Engineer: The target is a DUF4468 domain-containing protein: MKKLLLFLTLSTIFVNAQSFKLSPDGIINEKDTAKNYIVLDFADKSQAELFKATRMYLQKQFNSPDNVISIVDNDQIVVNAVAKYAVSNLDYTYQDIYTFKDGKIKYQPTIKYLQTNSNYSSSKLPYRGFDGIYNDNGQLNRENLKEPLEKYLNSKLTQIKTGIQKELTDNNF

The starting design is a 79-residue minibinder: SREELKVALTALGEYAEEVQEENAKYGSSFQFDKEKLMRDIDGMSAEELAETISDILVLLRDQQLQVAKARIAEGLAAA

Predicted complex (target, then binder):
């Protein structure tokens, strides 16, 4: 009997999930730290389909969508909004940019600031600065915020991808 | 007593306003609404007064920590 050579492929479980992490200069792509965005792939979908699905998804997320959503043709959607109590009981003030091409959505989140909630006081915690997540020297300053912010951002990324896919399924014209 | 807590909270509110002014020099965005506190204080129970004192102390401790961190960073940069 011939002994078959065991082909030992190192089957790397190919984890194709992209994620965000924090850096001193902003939110970055964990797998490509030169990028401040993630590209969502939607094979066989046109730019116009992706724009429409994304617009419909986003309009359902806000009480007054016209106040937070800005549109540049079928090319780009910009969201400027506040998520109340989103991270460690802080309000999350942000800008999200969606850029559309055939088969792809470029998703770029930006933290503007976090804001404290108190009856008699408030602070706007910048991304970088004296009272920021990072200090002016680029060192992590508010150590307890990094992991919760990263978790929030990546949970939101999953919700966005799922929500856009649902709109594409429900309105696949 | 409730009156002792009101005196303490009034003094704490004055100090928080001083911290706001002083820490603005470091670029702090900390804002304290002393006028709102003074409007509300007479209607607070002893429990509400104590809780408000505790909440303000937490915020002031955070401001002290941020100033200390900034001074340490300045000292390291100067070395």
């Amino acid at each position: 009997m011939k002994k078959l050579l065991l082909f030992l492929t190192l089957s790397t479980i190919f984890v194709n999930a992209q994620s965000f992490k924090l850096s001193p200069d902003g939110i970055i792509n964990e797998k490509d730290t030169a990028k401040n965005y993630i590209v969502l792939d939607f094979a066989d979908k046109s730019q116009a389909e992706l724009f429409k699905a994304t617009r419909m998804y986003l309009q359902k997320q806000f009480n007054s969508p016209d106040n937070v959503i800005s549109i540049v043709d079928n090319d780009q959607i910009v969201v400027n909004a506040v998520a109340k109590y989103a991270v460690s009981n802080l309000d999350y003030t942000y800008q999200d940019i969606y850029t559309f091409k055939d088969g792809k959505i470029k998703y770029q989140p930006t933290i503007k600031y976090l804001q404290t909630n108190s009856n008699y006081s408030s602070s706007k915690l910048p991304y970088r600065g004296f009272d920021g997540i990072y200090n002016d020297n680029g060192q992590l300053n508010r150590e307890n915020l990094k992991e919760p912010l990263e978790k929030y951002l990546n949970s939101k990324l999953t919700q966005i991808k799922t929500g856009i896919q649902k709109e594409l399924t429900d309105n696949n014209f | 007593s409730r009156e002792e807590l009101k005196v303490a909270l009034t003094a704490l509110g004055e100090y928080a306003e001083e911290v706001q002014e002083e820490n603005a020099k470091y670029g702090s965005s900390f804002q304290f609404d002393k006028e709102k506190l003074m409007r509300d204080i007479d209607g607070m129970s002893a429990e509400e007064l104590a809780e408000t004192i505790s909440d303000i102390l937490v915020l002031l401790r955070d401001q002290q920590l941020q100033v200390a961190k900034a001074r340490i960073a300045e000292g390291l940069a100067a070395a």

How does it sit?

Analyst: All structures and outcomes here are computed, and none of these binders has been made or assayed. Residues numbered 88 and above are the target's, and lower numbers are the binder's. The binder loop after helix 1 pairs with the target backbone, Q31 with S122 and D33 with Y120. Binder F32, K36, L37, D40, M44 and T52 surround target Y120, while Y26, S28 and helix 4 gather around target F130. Salt bridges join D62 to R142 and K69 to E143. Each trial modifies the best design so far, the parent sequence, which is replaced only by one that ranks better.

Engineer: What does Q20K+E51Q do?

Analyst: Predicted affinity stays about the same. These positions, in helices 1 and 3, have no lasting contact with the target before or after. Some loop contacts rearrange, with no net benefit.

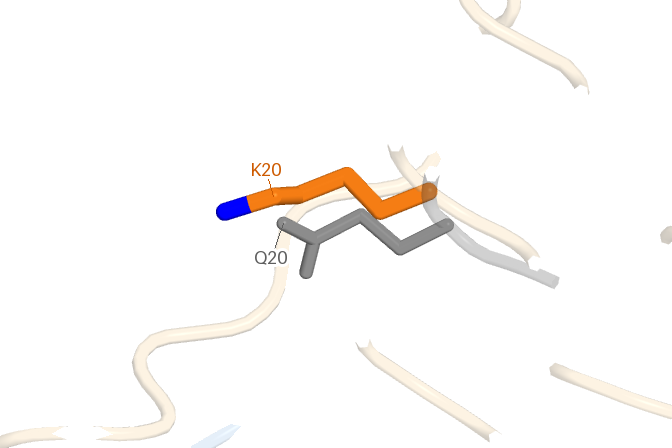
Q20K is shown with the old side chain gray and the new one orange; target residues, blue in close-ups, are too distant to appear. In every panel, a dashed line is a polar contact in that particular model; a bond that most other predictions lack is treated as absent in the text.

Engineer: And L59I+Q63L?

Analyst: It ranks level with the parent sequence. In helix 3, either side chain at 59 only grazes S118 and S121. In helix 4, leucine loses the marginal contacts of Q63, so there seems little at stake.

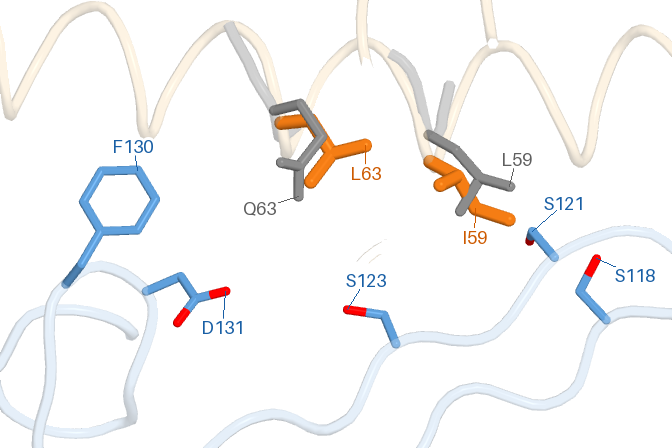
L59I+Q63L is shown with target S118, S121, S123, F130 and D131.

Engineer: What about F30Y+A70Q?

Analyst: Predicted affinity increases, and both substitutions are carried forward. Loop residue 30 still rests on S121, and residue 70 in helix 4 on F130, while L59 now packs against S121. That closer fit may help, but neither substitution can be credited alone.

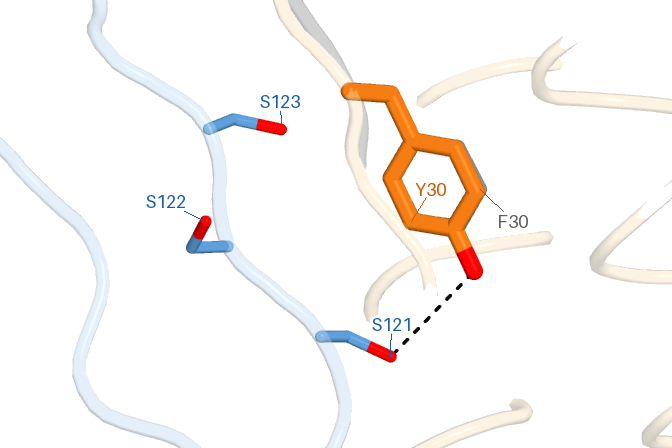
F30Y is shown with target S121, S122 and S123.

Engineer: How does Y26L+Q63L fare?

Analyst: It ranks worse. Y26 in helix 1 lies against F130, whereas leucine hardly reaches it, and position 63 stays peripheral. Since Q63L is tolerated in the earlier pair, the lost contact between aromatic rings is the likelier cause.

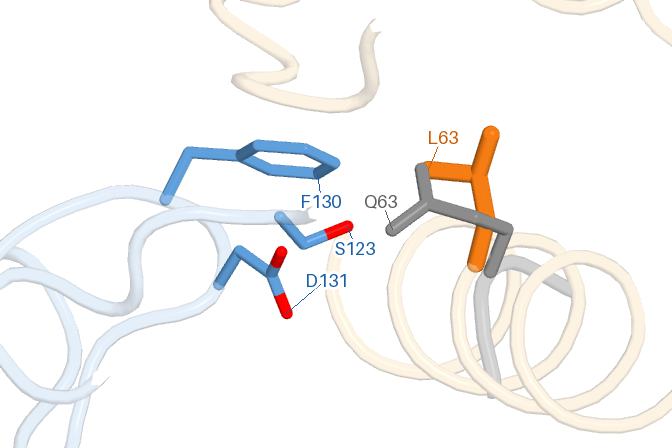
Q63L is shown with target S123, F130 and D131.

Engineer: What happens with S28P+Y30I?

Analyst: Predicted affinity falls sharply. In the parent sequence these loop residues meet F130 and S121, but the variant cannot be placed reliably, so its contacts are unknown. Proline restricts the backbone and isoleucine branches close to it, so either might distort the loop.

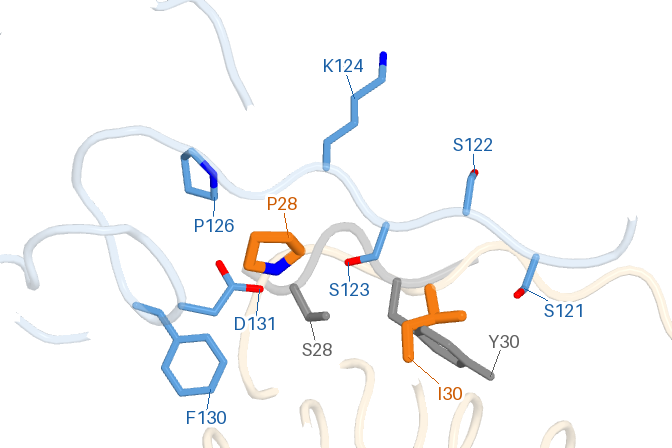
S28P+Y30I is shown with target S121, S122, S123, K124, P126, F130 and D131.

Engineer: And I56H+Q70L?

Analyst: There is no real change in predicted affinity. Position 56 in helix 3 only skims the target with either side chain. Leucine at 70 contacts F130 as glutamine does, which suggests the amide is dispensable.

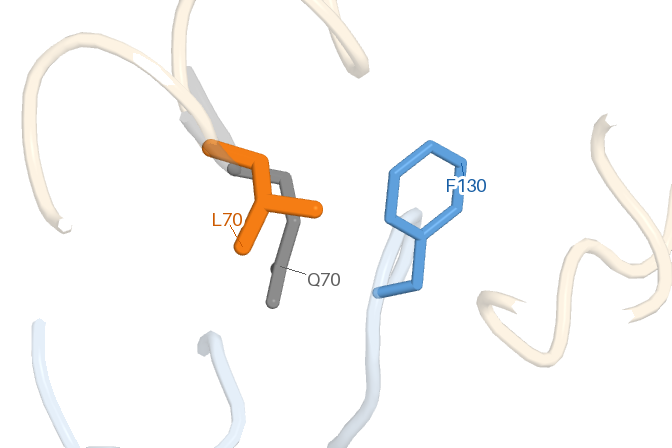
Q70L is shown with target F130.

Engineer: What comes of T10I+R61N?

Analyst: Predicted affinity rises greatly, making this the parent sequence. Position 10 in helix 1 stays off the interface. R61, in the loop before helix 4, has no stable contact, but N61 packs against target R142, and the binder shifts. N23 now meets F130, D55 meets S118 and V58 meets L90, while Y30 leaves S121 and the D62 salt bridge to R142 breaks. Removing a positive charge near R142 plausibly allows the new pose, though the trial does not separate the substitutions.

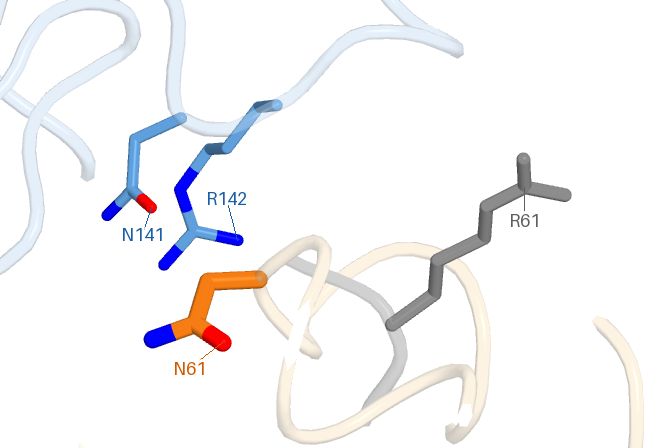
R61N is shown with target N141 and R142, with the old binder laid onto the new pose.

Engineer: What does Y30F+E51Q do from there?

Analyst: It is predicted to improve binding, and both substitutions are kept. Y30 only brushes S122 and S123 in this pose, whereas the restored phenylalanine settles on S123. Q51 comes just within reach of N89, which gains hydrogen bonds from S54 and D55 and packing from V58. M44 leaves Y120. The preferred ring at 30 may depend on the pose, but E51Q could also contribute.

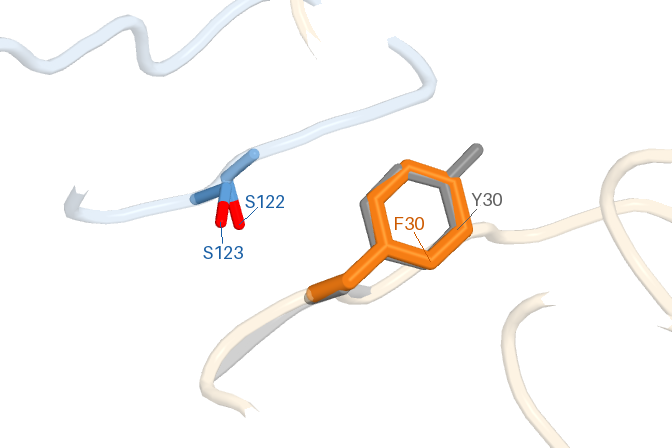
Y30F is shown with target S122 and S123.

Engineer: How about V58Y+L59Y?

Analyst: It ranks far worse. In the parent sequence, L59 now nestles against T116, S121, S122 and S123. Tyrosine keeps S123 but reaches toward L125 and D131 instead of the others. Y58 adds S88 to the valine's contacts with N89 and L90, and the backbone hydrogen bond from L60 to R142 disappears. The rings are probably too bulky for this face of helix 3, despite their new contacts.

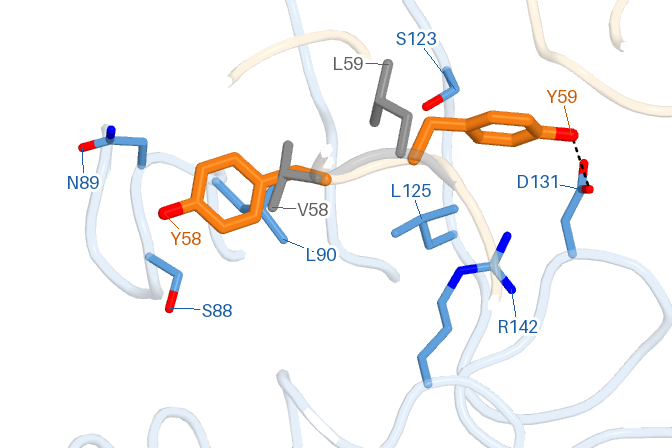
V58Y+L59Y is shown with target S88, N89, L90, S123, L125, D131 and R142.

Engineer: And L37H+D62E?

Analyst: Predicted affinity decreases steeply. Histidine in helix 2 still touches Y120, but neighboring K36 loses its hydrogen bond to N119. In helix 4, glutamate keeps the aspartate's hydrogen bonds to N141 and E143 but stops packing on N141 and R142. A more polar residue against Y120 or a longer acid near E143 could be responsible.

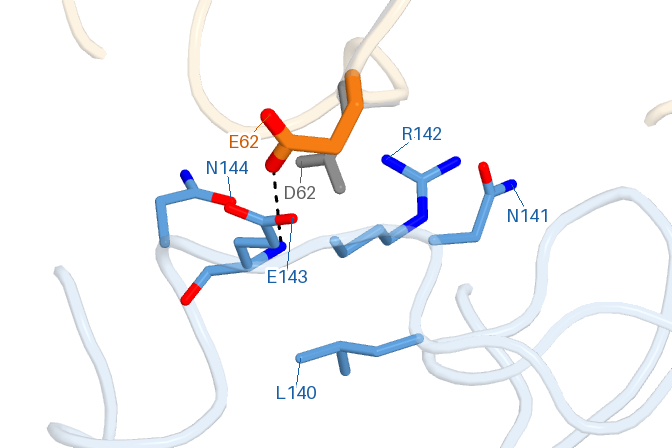
D62E is shown with target L140, N141, R142, E143 and N144.

Engineer: What is the result of N23K+L59D?

Analyst: The pair is predicted to impair binding. In helix 1, lysine trades contact with F130 for a salt bridge to D131, but sits near the positive R142. Aspartate replaces much of the leucine's packing with hydrogen bonds to T116, S121 and S123. Those bonds may not repay the cost of stripping water from a charged group.

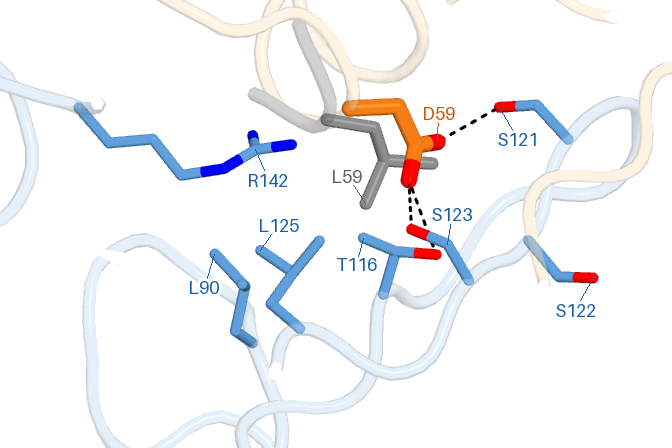
L59D is shown with target L90, T116, S121, S122, S123, L125 and R142.

Engineer: What about S29G+N61F?

Analyst: Predicted affinity falls. Glycine in the loop bonds to K124 and D131 through its backbone but lacks the serine's hydrogen bond to S123. Phenylalanine gives up the asparagine's contact with R142, and the pose shifts: N23 leaves F130 and the D62 salt bridge returns. This looks like a partial retreat to the starting arrangement.

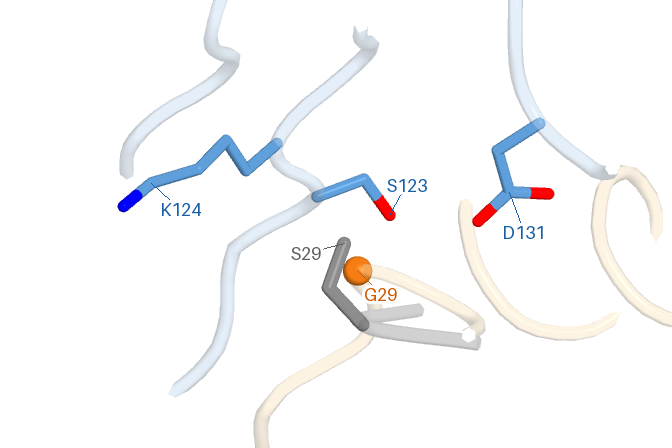
S29G is shown with target S123, K124 and D131.

Engineer: How does L59D+L60W compare?

Analyst: It ranks far below the parent sequence. D59 hydrogen-bonds to S123 but packs only on T116. At loop position 60, tryptophan keeps the backbone bond to R142 and adds no contact for its bulk. S29 also loses its bonds to S123 and D131. Both trials containing L59D go badly, which casts suspicion on it without isolating it.

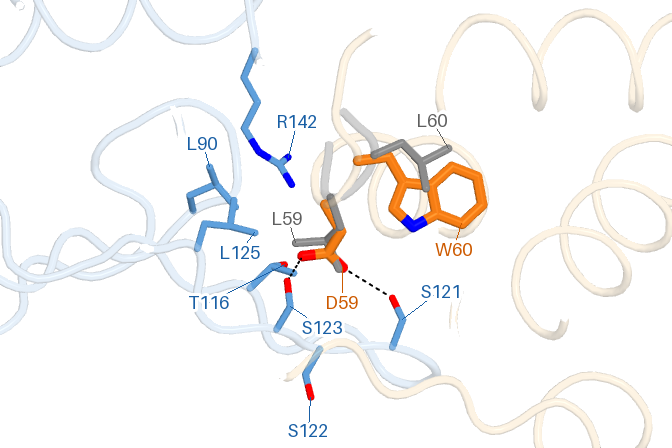
L59D+L60W is shown with target L90, T116, S121, S122, S123, L125 and R142.

Engineer: And F30N+L60Y?

Analyst: There is a large decrease in predicted affinity. Asparagine makes only glancing contact where F30 packs on S123. Tyrosine at 60 merely retains the backbone bond to R142, and S29 again loses its bonds to S123 and D131. Losing the ring at 30, crowding at 60, or both may unsettle the interface.

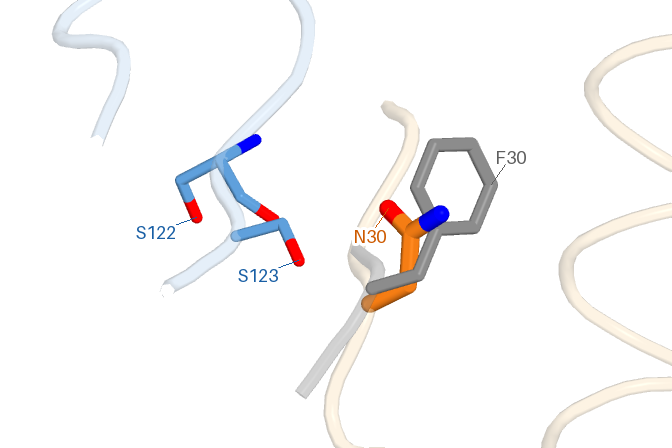
F30N is shown with target S122 and S123.

Engineer: What does S29H+N61D give?

Analyst: Predicted affinity holds steady. Histidine loses the serine's side-chain hydrogen bonds but leans on K124 and keeps the backbone bond to D131. Aspartate, similar in size to asparagine, stays against R142. Helix 3 loses contacts with N89, so these appear not to be essential.

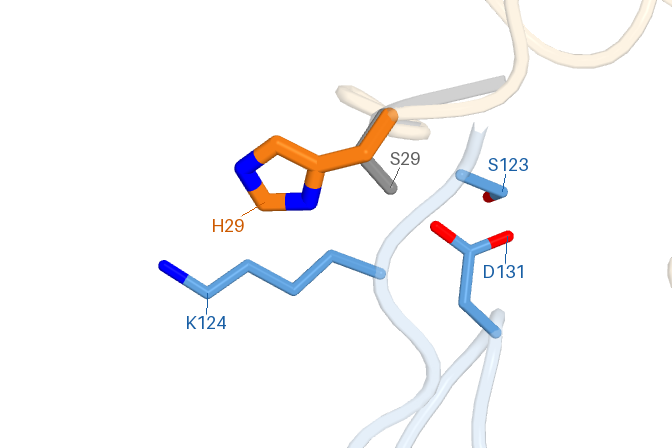
S29H is shown with target S123, K124 and D131.

Engineer: How about S29D+L59S?

Analyst: This trial ranks worse. D29 loses the bond to S123 and puts a negative charge beside target D131. S59 retains the backbone bond to R142 but none of the leucine's packing. Repulsion and lost packing are both plausible causes.

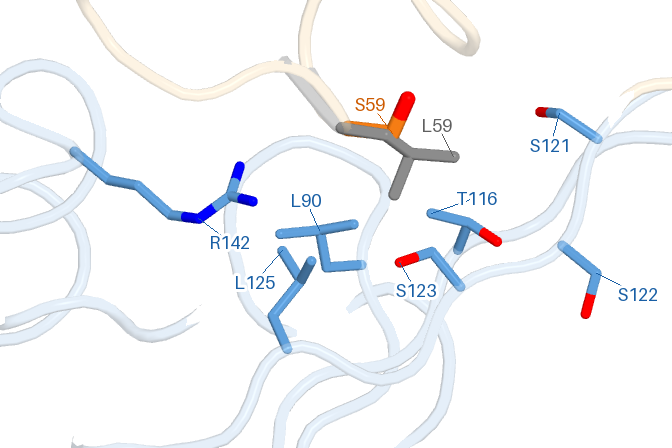
L59S is shown with target L90, T116, S121, S122, S123, L125 and R142.

Engineer: And Y26H+D62N?

Analyst: The ranking is essentially unchanged. Histidine lies on F130 as tyrosine does, consistent with a preference for a ring at 26. Asparagine removes the like-charge pairing with E143 and bonds to the backbone of L140, N141 and E143. Lost packing on R142 and E143, and lost contacts with N89, may offset that.

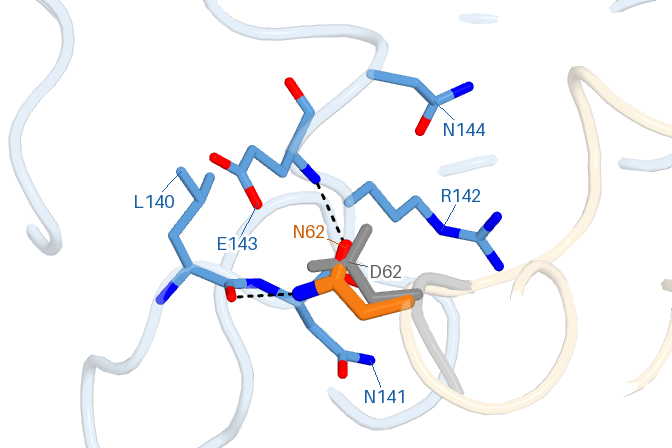
D62N is shown with target L140, N141, R142, E143 and N144.

Engineer: Which design is best overall?

Analyst: It is the parent sequence left by Y30F+E51Q, which carries T10I+E51Q+R61N+A70Q, with position 30 back to phenylalanine. It ranks far better than the start, and its interface is predicted with confidence. Its sequence is: SREELKVALIALGEYAEEVQEENAKYGSSFQFDKEKLMRDIDGMSAEELAQTISDILVLLNDQQLQVAKQRIAEGLAAA

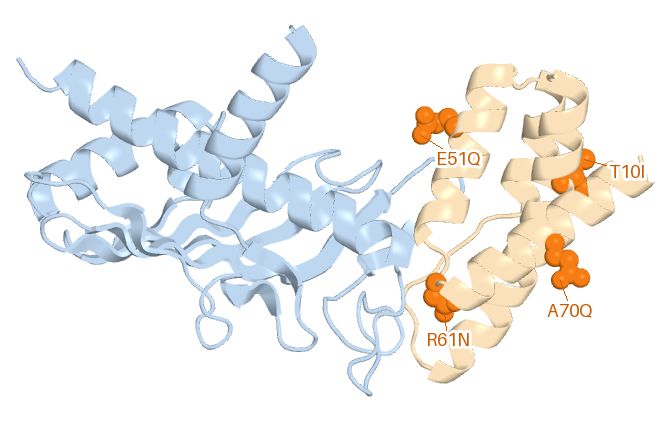
The final complex is shown with the target pale blue, the binder pale orange and side chains that differ from the start as orange spheres.

Engineer: So what does this target want from a binder?

Analyst: The substitutions come in pairs, so preferences at single positions are inferences. The predictions favor covering both target rings: Y120 with F32, K36, L37, D40 and T52, and F130 with N23, S28 and a ring at 26, either tyrosine or histidine. Between them, they favor a loop that pairs with the target backbone through Q31 and D33, with an aromatic residue at 30 and serine or histidine at 29.

In the final pose, they favor moderately sized aliphatic side chains at 58 and 59, with valine on L90 and leucine against T116 and S121 to S123. Around R142, they favor backbone hydrogen bonds from 59 and 60 and short polar side chains, asparagine or aspartate, at 61 and 62.

Predicted affinity is lower in designs with large rings at 58 to 61, aspartate or serine at 59, proline at 28, glycine or aspartate at 29, lysine at 23, histidine at 37 or glutamate at 62. Several of those designs gain hydrogen bonds or a salt bridge, so the predictions favor preserving snug packing over adding polar contacts at its expense.